Side-chain replacements in a minibinder against a DUF3108 domain-containing protein

The target is a DUF3108 domain-containing protein from Sphingomonas.

Target sequence: MIRVPMIAFCCAVTLTAPAQSAPQTTQNQASSTAVLPSYATVAGQVLGAPLILDARIRSAVKIKGAEAANVAPGRVRFYIEADVTALIRGSNAVSTRIGYVADVPLNERGRDPKLKKQRVLLFARAVPNRPDQLQLTGLDSQRAFTPELDALVRGIAREVVANDAPPAVTGVGNAFHVPGSLPGEGETQVFLQTANGAPVSLQILRRPGEQPRWSVSLGDIVDESAGPPQTNTLLWYRLACGLPRTLPAESIESGDPAHAAIAREDYRIVLRALGPCA

Starting binder sequence: MDIDESLDELFRILRRILGDDDDRQFRRFAKFFIKLYKKWRSKKHLSHRELIKMIIVLQYLRWYFKNHYRGDPRHVALIASLIRQFERMLRSQ

Predicted complex (target, then binder):
Amino acid sequence: MIRVPMIAFCCAVTLTAPAQSAPQTTQNQASSTAVLPSYATVAGQVLGAPLILDARIRSAVKIKGAEAANVAPGRVRFYIEADVTALIRGSNAVSTRIGYVADVPLNERGRDPKLKKQRVLLFARAVPNRPDQLQLTGLDSQRAFTPELDALVRGIAREVVANDAPPAVTGVGNAFHVPGSLPGEGETQVFLQTANGAPVSLQILRRPGEQPRWSVSLGDIVDESAGPPQTNTLLWYRLACGLPRTLPAESIESGDPAHAAIAREDYRIVLRALGPCA
Amino acid sequence: MDIDESLDELFRILRRILGDDDDRQFRRFAKFFIKLYKKWRSKKHLSHRELIKMIIVLQYLRWYFKNHYRGDPRHVALIASLIRQFERMLRSQ
Repeated sequence: MIRVPMIAFCCAVTLTAPAQSAPQTTQNQASSTAVLPSYATVAGQVLGAPLILDARIRSAVKIKGAEAANVAPGRVRFYIEADVTALIRGSNAVSTRIGYVADVPLNERGRDPKLKKQRVLLFARAVPNRPDQLQLTGLDSQRAFTPELDALVRGIAREVVANDAPPAVTGVGNAFHVPGSLPGEGETQVFLQTANGAPVSLQILRRPGEQPRWSVSLGDIVDESAGPPQTNTLLWYRLACGLPRTLPAESIESGDPAHAAIAREDYRIVLRALGPCA
Repeated sequence: MDIDESLDELFRILRRILGDDDDRQFRRFAKFFIKLYKKWRSKKHLSHRELIKMIIVLQYLRWYFKNHYRGDPRHVALIASLIRQFERMLRSQ
């Protein structure tokens, strides 16, 4: 009764691939669990999780010994059973009672956290042929429920399934700069590669005496309402977290080095305006 | 060939290809060329900004035909000639 070794064996192996979480990019040290995670952090979790559940923990049994040998410092491994309150994302094939392994942080006093009765949001994938089992997608894939986090998660989940949802950016296709007739005048277009082939492009407009202005277009090349993406939206996330850090040399098709240099500078302007993937 | 004849030829080529080519970005830019082409044919005028956009679209289409289209290379040469003509027009404004 104390151990559930078969489930712990399966779940422990899968927890060794925590690739998605890059928590060091957004927050420094002093922040506590009371701080709402960044949009970028939560969007990454939503996009990486085929199942997202609102659940209440019924039991948490500590896993010790050899089955917990690879637990990171400052964490403790539990086998958790929880009652599903709502399915935010995924199929209806999930059982109303689910079990999973989680490596949870010690509390602020360095002791085992109290998990029973806690309401949580879970970012997970299904275990094949086990509708009563889940596999968390990463180390921070069990989050304490708050109304604010729930609203953020559900908002992103809606953005992802929207008919006009922006696609993942997988690279840069090509880029051109065309100067105007006046010094300092011109336009750069950057054509992006996307996971589903949907067109996305960046426009950087230069006018004499003005700071460059830029926009992103998902459909028509000329969109009179187009501008930079609104921060903390899926479009912002796709660009801030998906764009290459430099404009690839092979993407610039120009015989004029001055035009190529302007295209590279215009791309840097976009990256600065987007800010970090945080 | 004068600019109107060259534009008319490119328009005919794109009209044929749009029926068969599923590339979404190509279709986006080909349709935008057609919009600018129709304005040019109707008004004999593109604004300064529209000339810049025409050159951008033509550069994309030249790149696309060089890399994705297996047609007659003379289409690439047609587009390259149009780019030079619009660049001259832009400089003369």

All structures and outcomes here are computed predictions, not laboratory measurements.

1. The first mutant carries I56L and Q59E in binder helix 3, where I56 contacts target V178, E187 and Q189, and Q59 contacts target F176. It is predicted to match the baseline, the best design so far, which remains the starting binder. L56 keeps the isoleucine's contacts and adds F176, while E59 stays against that ring. Similar side-chain sizes probably explain the tolerance.

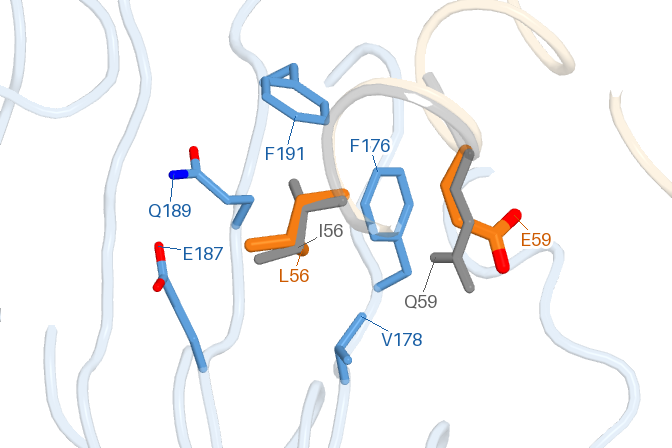
I56L and Q59E, with old side chains in gray, new ones in orange and target F176, V178, E187, Q189 and F191 in blue. Dashes in these pictures mark polar contacts in a single prediction; the discussion ignores those that don't recur across predictions.

2. K53P replaces a helix 3 lysine that touches target V222 and forms a salt bridge with E187. L90F replaces a helix 4 leucine beside target G180. Predicted engagement is greatly reduced, and the baseline stands. No reliable bound arrangement emerges. Proline removes the charge and may distort the helix, although the bulkier F90 could also contribute.

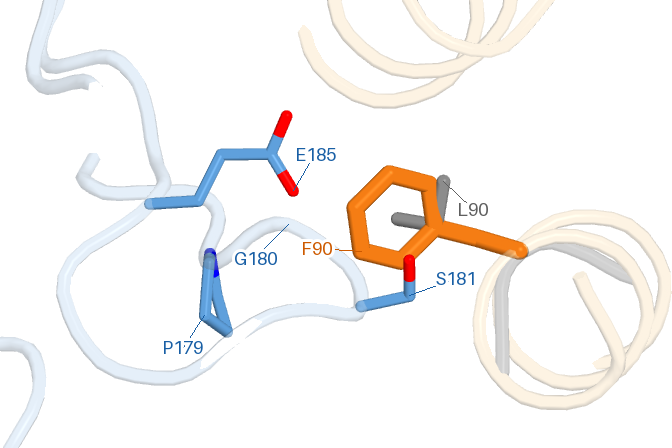
L90F, overlaid on the baseline pose, near target P179, G180, S181 and E185.

3. I52K and W63N alter helix 3 residues that contact target V178 and G180, and target N174 and E253, respectively. The computed result is a large regression, and neither is kept. The mutant cannot be placed on the target with confidence. A charge against nonpolar V178 and the loss of a broad aromatic surface are both plausible causes.

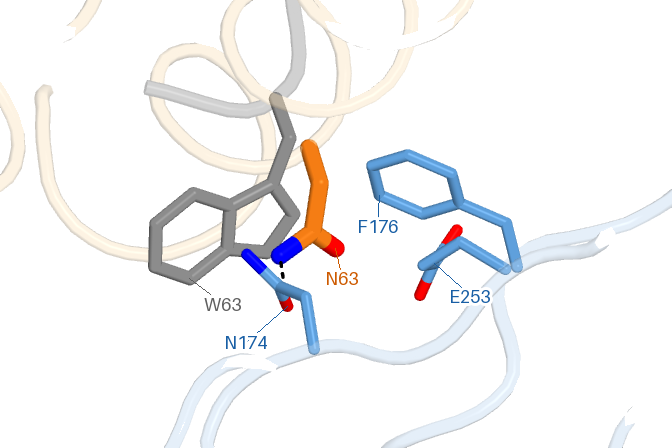
W63N beside target N174, F176 and E253.

4. Binder I55 rests on target V178, and Q59 on target F176. After I55R and Q59D, the binder shows a loss in predicted affinity, so the baseline is retained. Both contacts persist, and the backbone of binder L90 gains a hydrogen bond to target S181. Charged groups may suit this nonpolar patch poorly, though glutamate at 59 is tolerated alongside I56L.

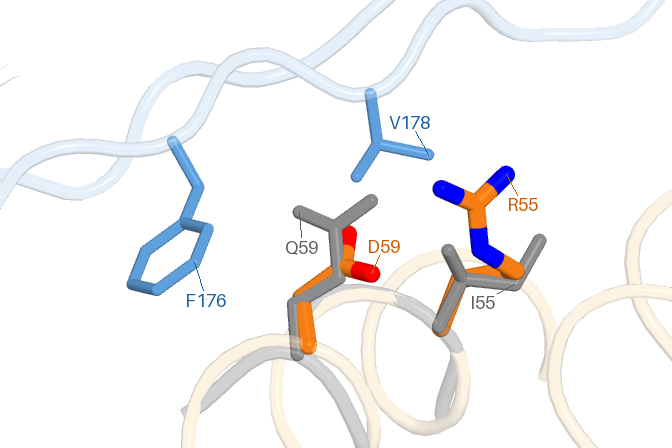
Q59D and I55R against target F176 and V178.

5. I56M changes the residue over target V178, E187 and Q189, and Y60R removes a ring that contacts target F191. Introducing the pair sharply lowers predicted binding, and it is dropped. The modelled binding position becomes uncertain. Methionine preserves hydrophobic character, so exchanging an aromatic contact for a charge is the likelier cause.

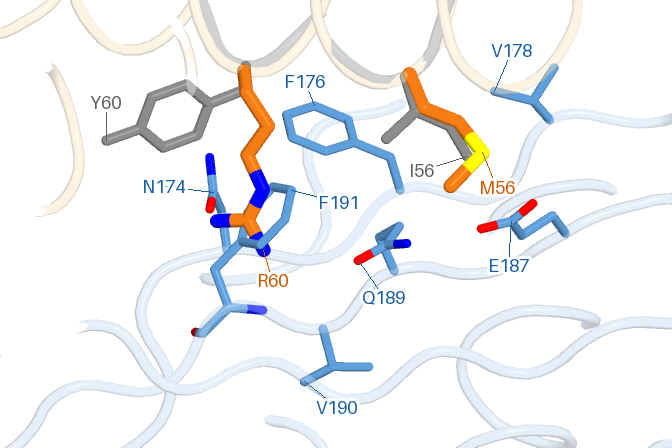
Y60R and I56M, overlaid on the baseline pose, with target F176, V178, E187, Q189 and F191.

6. D2T changes a loop residue with no stable target contact. R28F replaces a helix 2 arginine that touches target P199 and hydrogen-bonds to S201 and the G219 backbone. With both, the binder is predicted to outperform the baseline by a wide margin and takes its place. F28 lies against target P199, G219 and D220, while T2 remains uninvolved. Binder Q25 gains a hydrogen bond to the target L192 backbone, F29 reaches target P199, and R49 pairs with target E187. A flat ring probably fits this proline and glycine surface better than a flexible, charged chain, although R28F is not tested alone.

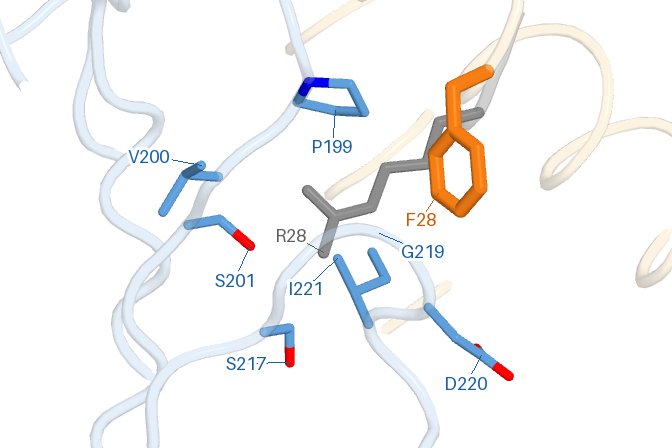
R28F among target P199, S201, G219, D220 and I221.

7. K53R and Y60F are conservative replacements. In the new baseline, K53 pairs with target E187, touches I221 and V222, and hydrogen-bonds to Q189 and the I221 backbone. Y60 contacts target F191. Predicted engagement is comparable, and the baseline holds. R53 bridges target E187 and E224 but gives up the lysine's other partners, and F60 shifts to target N174 and F176. Keeping the charge and the ring appears sufficient despite these rearrangements.

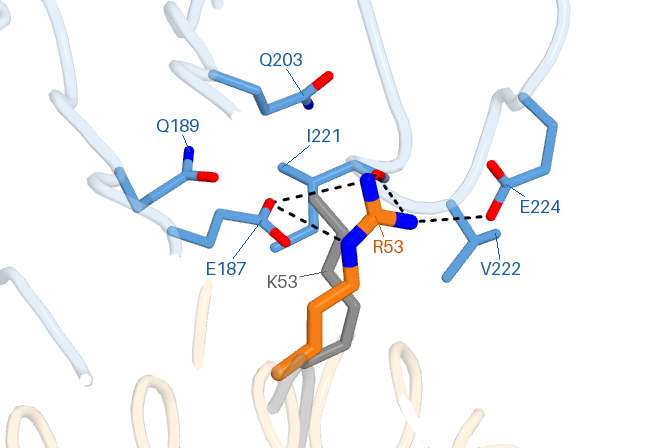
K53R near target E187, Q189, I221, V222 and E224.

8. I56M is combined with N67R. Binder I56 contacts target V178, E187, Q189 and F191, while N67 only grazes target E253. The prediction is no appreciable change, and neither is adopted. M56 trades V178 and F191 for target F176 and I221, and R67 forms a salt bridge with E253. Binder F32 and H48 lose contacts, perhaps offsetting the gains. Tolerance of methionine here further implicates Y60R in mutant 5.

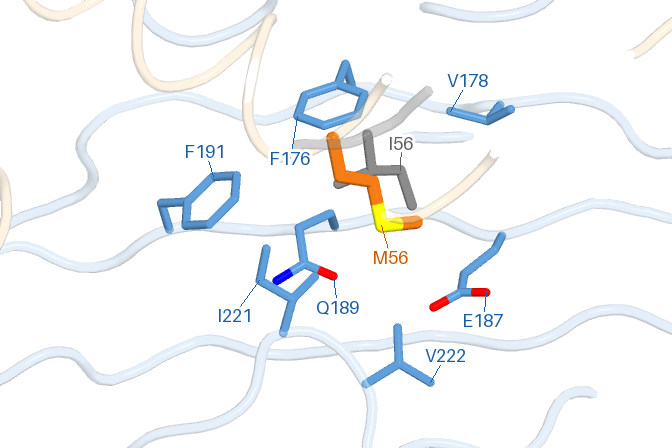
I56M among target F176, V178, E187, Q189, F191 and I221.

9. Binder R24, in helix 2, hydrogen-bonds to the target N196 backbone and touches G197 and A198. Binder I52 contacts target V178 and E187. After R24E and I52M, predicted affinity falls far below the baseline, which stays. E24 retains only G197, M52 leaves V178 for target G186 while keeping E187, and binder Q25 and F29 also lose contacts. Glutamate cannot donate arginine's hydrogen bond, and methionine may fit less snugly than branched isoleucine, so either could be responsible.

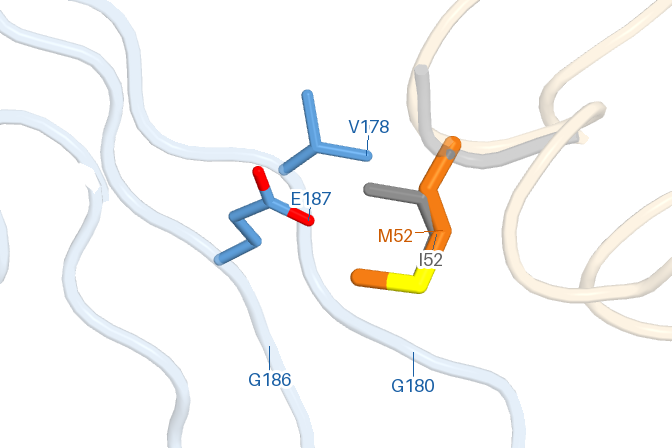
I52M near target V178, G180, G186 and E187.

10. Q59L alters the binder residue on target F176, and R88A shortens a helix 4 residue without a lasting target contact. Introducing them raises predicted binding, and both enter the baseline. L59 remains on F176 and A88 makes no stable contact, while binder W63 loses a hydrogen bond to target E253. The contacts show no obvious gain, but leucine plausibly suits the phenyl ring better than glutamine, glutamate or aspartate.

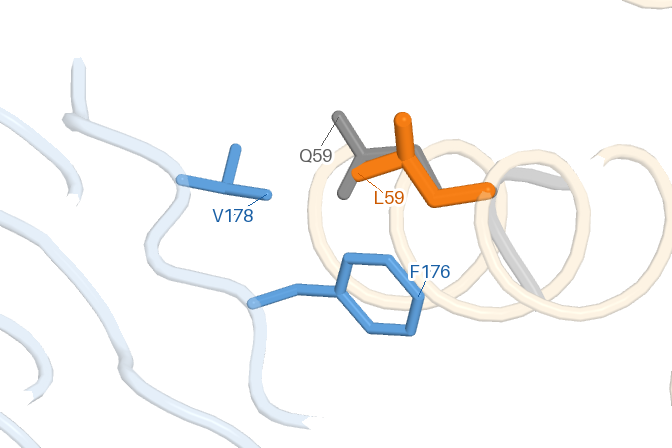
Q59L beside target F176 and V178.

11. H48T and R49L change adjacent helix 3 residues. H48 lies against target G180, S181 and E185 and hydrogen-bonds to E185, while R49 pairs with target E187. With these replacements, the baseline is predicted to be the better binder and is kept. T48 scarcely reaches the target loop, L49 touches target E224 without a charge to offer, and binder K53 loses its hydrogen bond to target Q189. This acidic region probably prefers longer polar or basic partners.

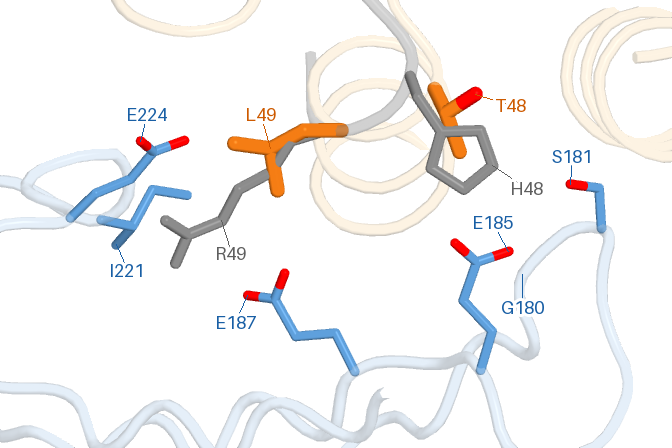
H48T and R49L near target G180, S181, E185, E187 and E224.

12. F29V shrinks a helix 2 residue touching target F191, P199 and I221, and I55T adds a hydroxyl beside target V178. Predicted engagement improves, and this mutant becomes the baseline. V29 keeps only F191, and T55 stays on V178. Binder Q25 now contacts target P199, and H48 gains hydrogen bonds to target S181. The smaller side chains may let the helices settle more closely, but their separate effects are unknown.

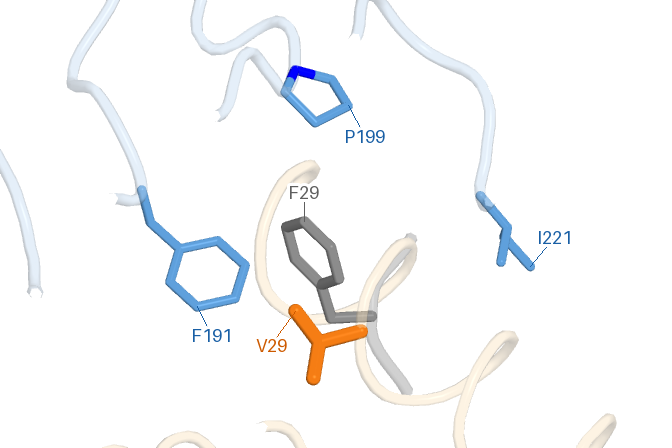
F29V near target F191, P199 and I221.

13. K53R is paired with L90I. Binder K53 forms a salt bridge with target E187 and a hydrogen bond with Q189, and the L90 backbone hydrogen-bonds to target S181. The computed result is essentially unchanged, leaving the baseline in place. R53 again bridges target E187 and E224, while binder R49 loses E187 and sits near the like-charged target R207. I90 touches target G180. The salt bridges seem to be redistributed without net benefit.

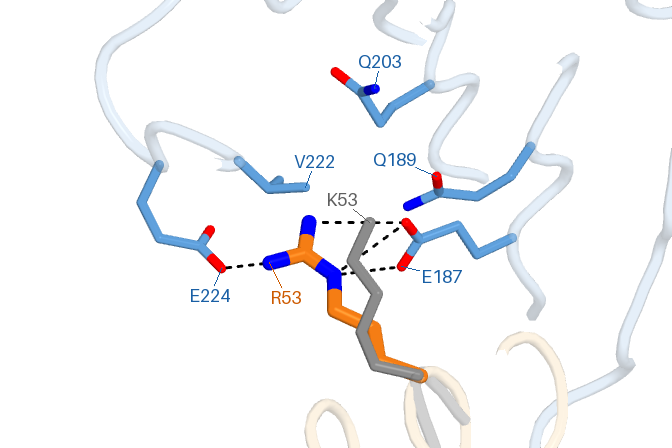
K53R with target E187, Q189, V222 and E224.

14. D23N changes a binder loop residue lacking steady target contact, and L90I again alters the residue whose backbone bonds to target S181. After these replacements, predicted affinity is on par with the baseline, which is retained. N23 stays uninvolved, and I90 contacts target G180. As in mutant 13, binder H48 loses a hydrogen bond to target S181 and close contact with E185, suggesting that L90I slightly shifts this edge of the interface.

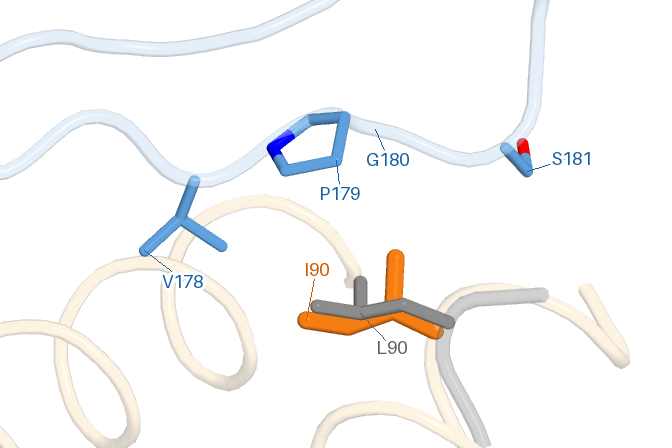
L90I beside target V178, P179, G180 and S181.

The best design overall is mutant 12, which carries D2T, R28F, F29V, I55T, Q59L and R88A. It is predicted to bind far better than the starting binder, through a confidently modelled interface.

Final binder sequence: MTIDESLDELFRILRRILGDDDDRQFRFVAKFFIKLYKKWRSKKHLSHRELIKMTIVLLYLRWYFKNHYRGDPRHVALIASLIRQFEAMLRSQ

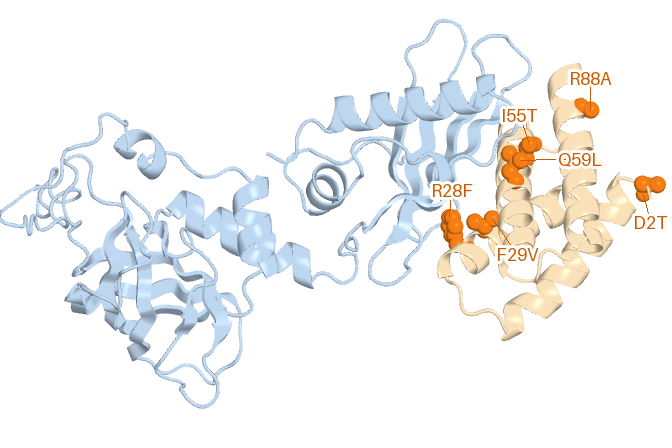
The final complex, with the target in pale blue, the binder in pale orange and side chains that differ from the start as orange spheres.

The predictions favor a binder that covers the target's nonpolar strand surface and neighboring loops with helices 2 and 3. In helix 2, they favor an aromatic residue at 28 against target P199 and G219 to I221. Valine suffices at 29, F32 covers target I221 and V222, and R24 donates a hydrogen bond to the target N196 backbone. In helix 3, they favor isoleucine at 52 and a small uncharged residue at 55 over target V178, an aliphatic chain at 56, leucine at 59 on target F176, and aromatic rings at 60 and 63.

Around this core, the predictions favor histidine at binder position 48 for target S181 and E185, and positive charges at 49 and 53 for target E187 and E224. Binder K66 pairs with target E253. They disfavor proline within helix 3, new charges at 52, 55 or 60, an acid at 24, and removal of the polar side chains at 48 and 49. Because every mutant combines two replacements, these preferences for individual positions remain inferences.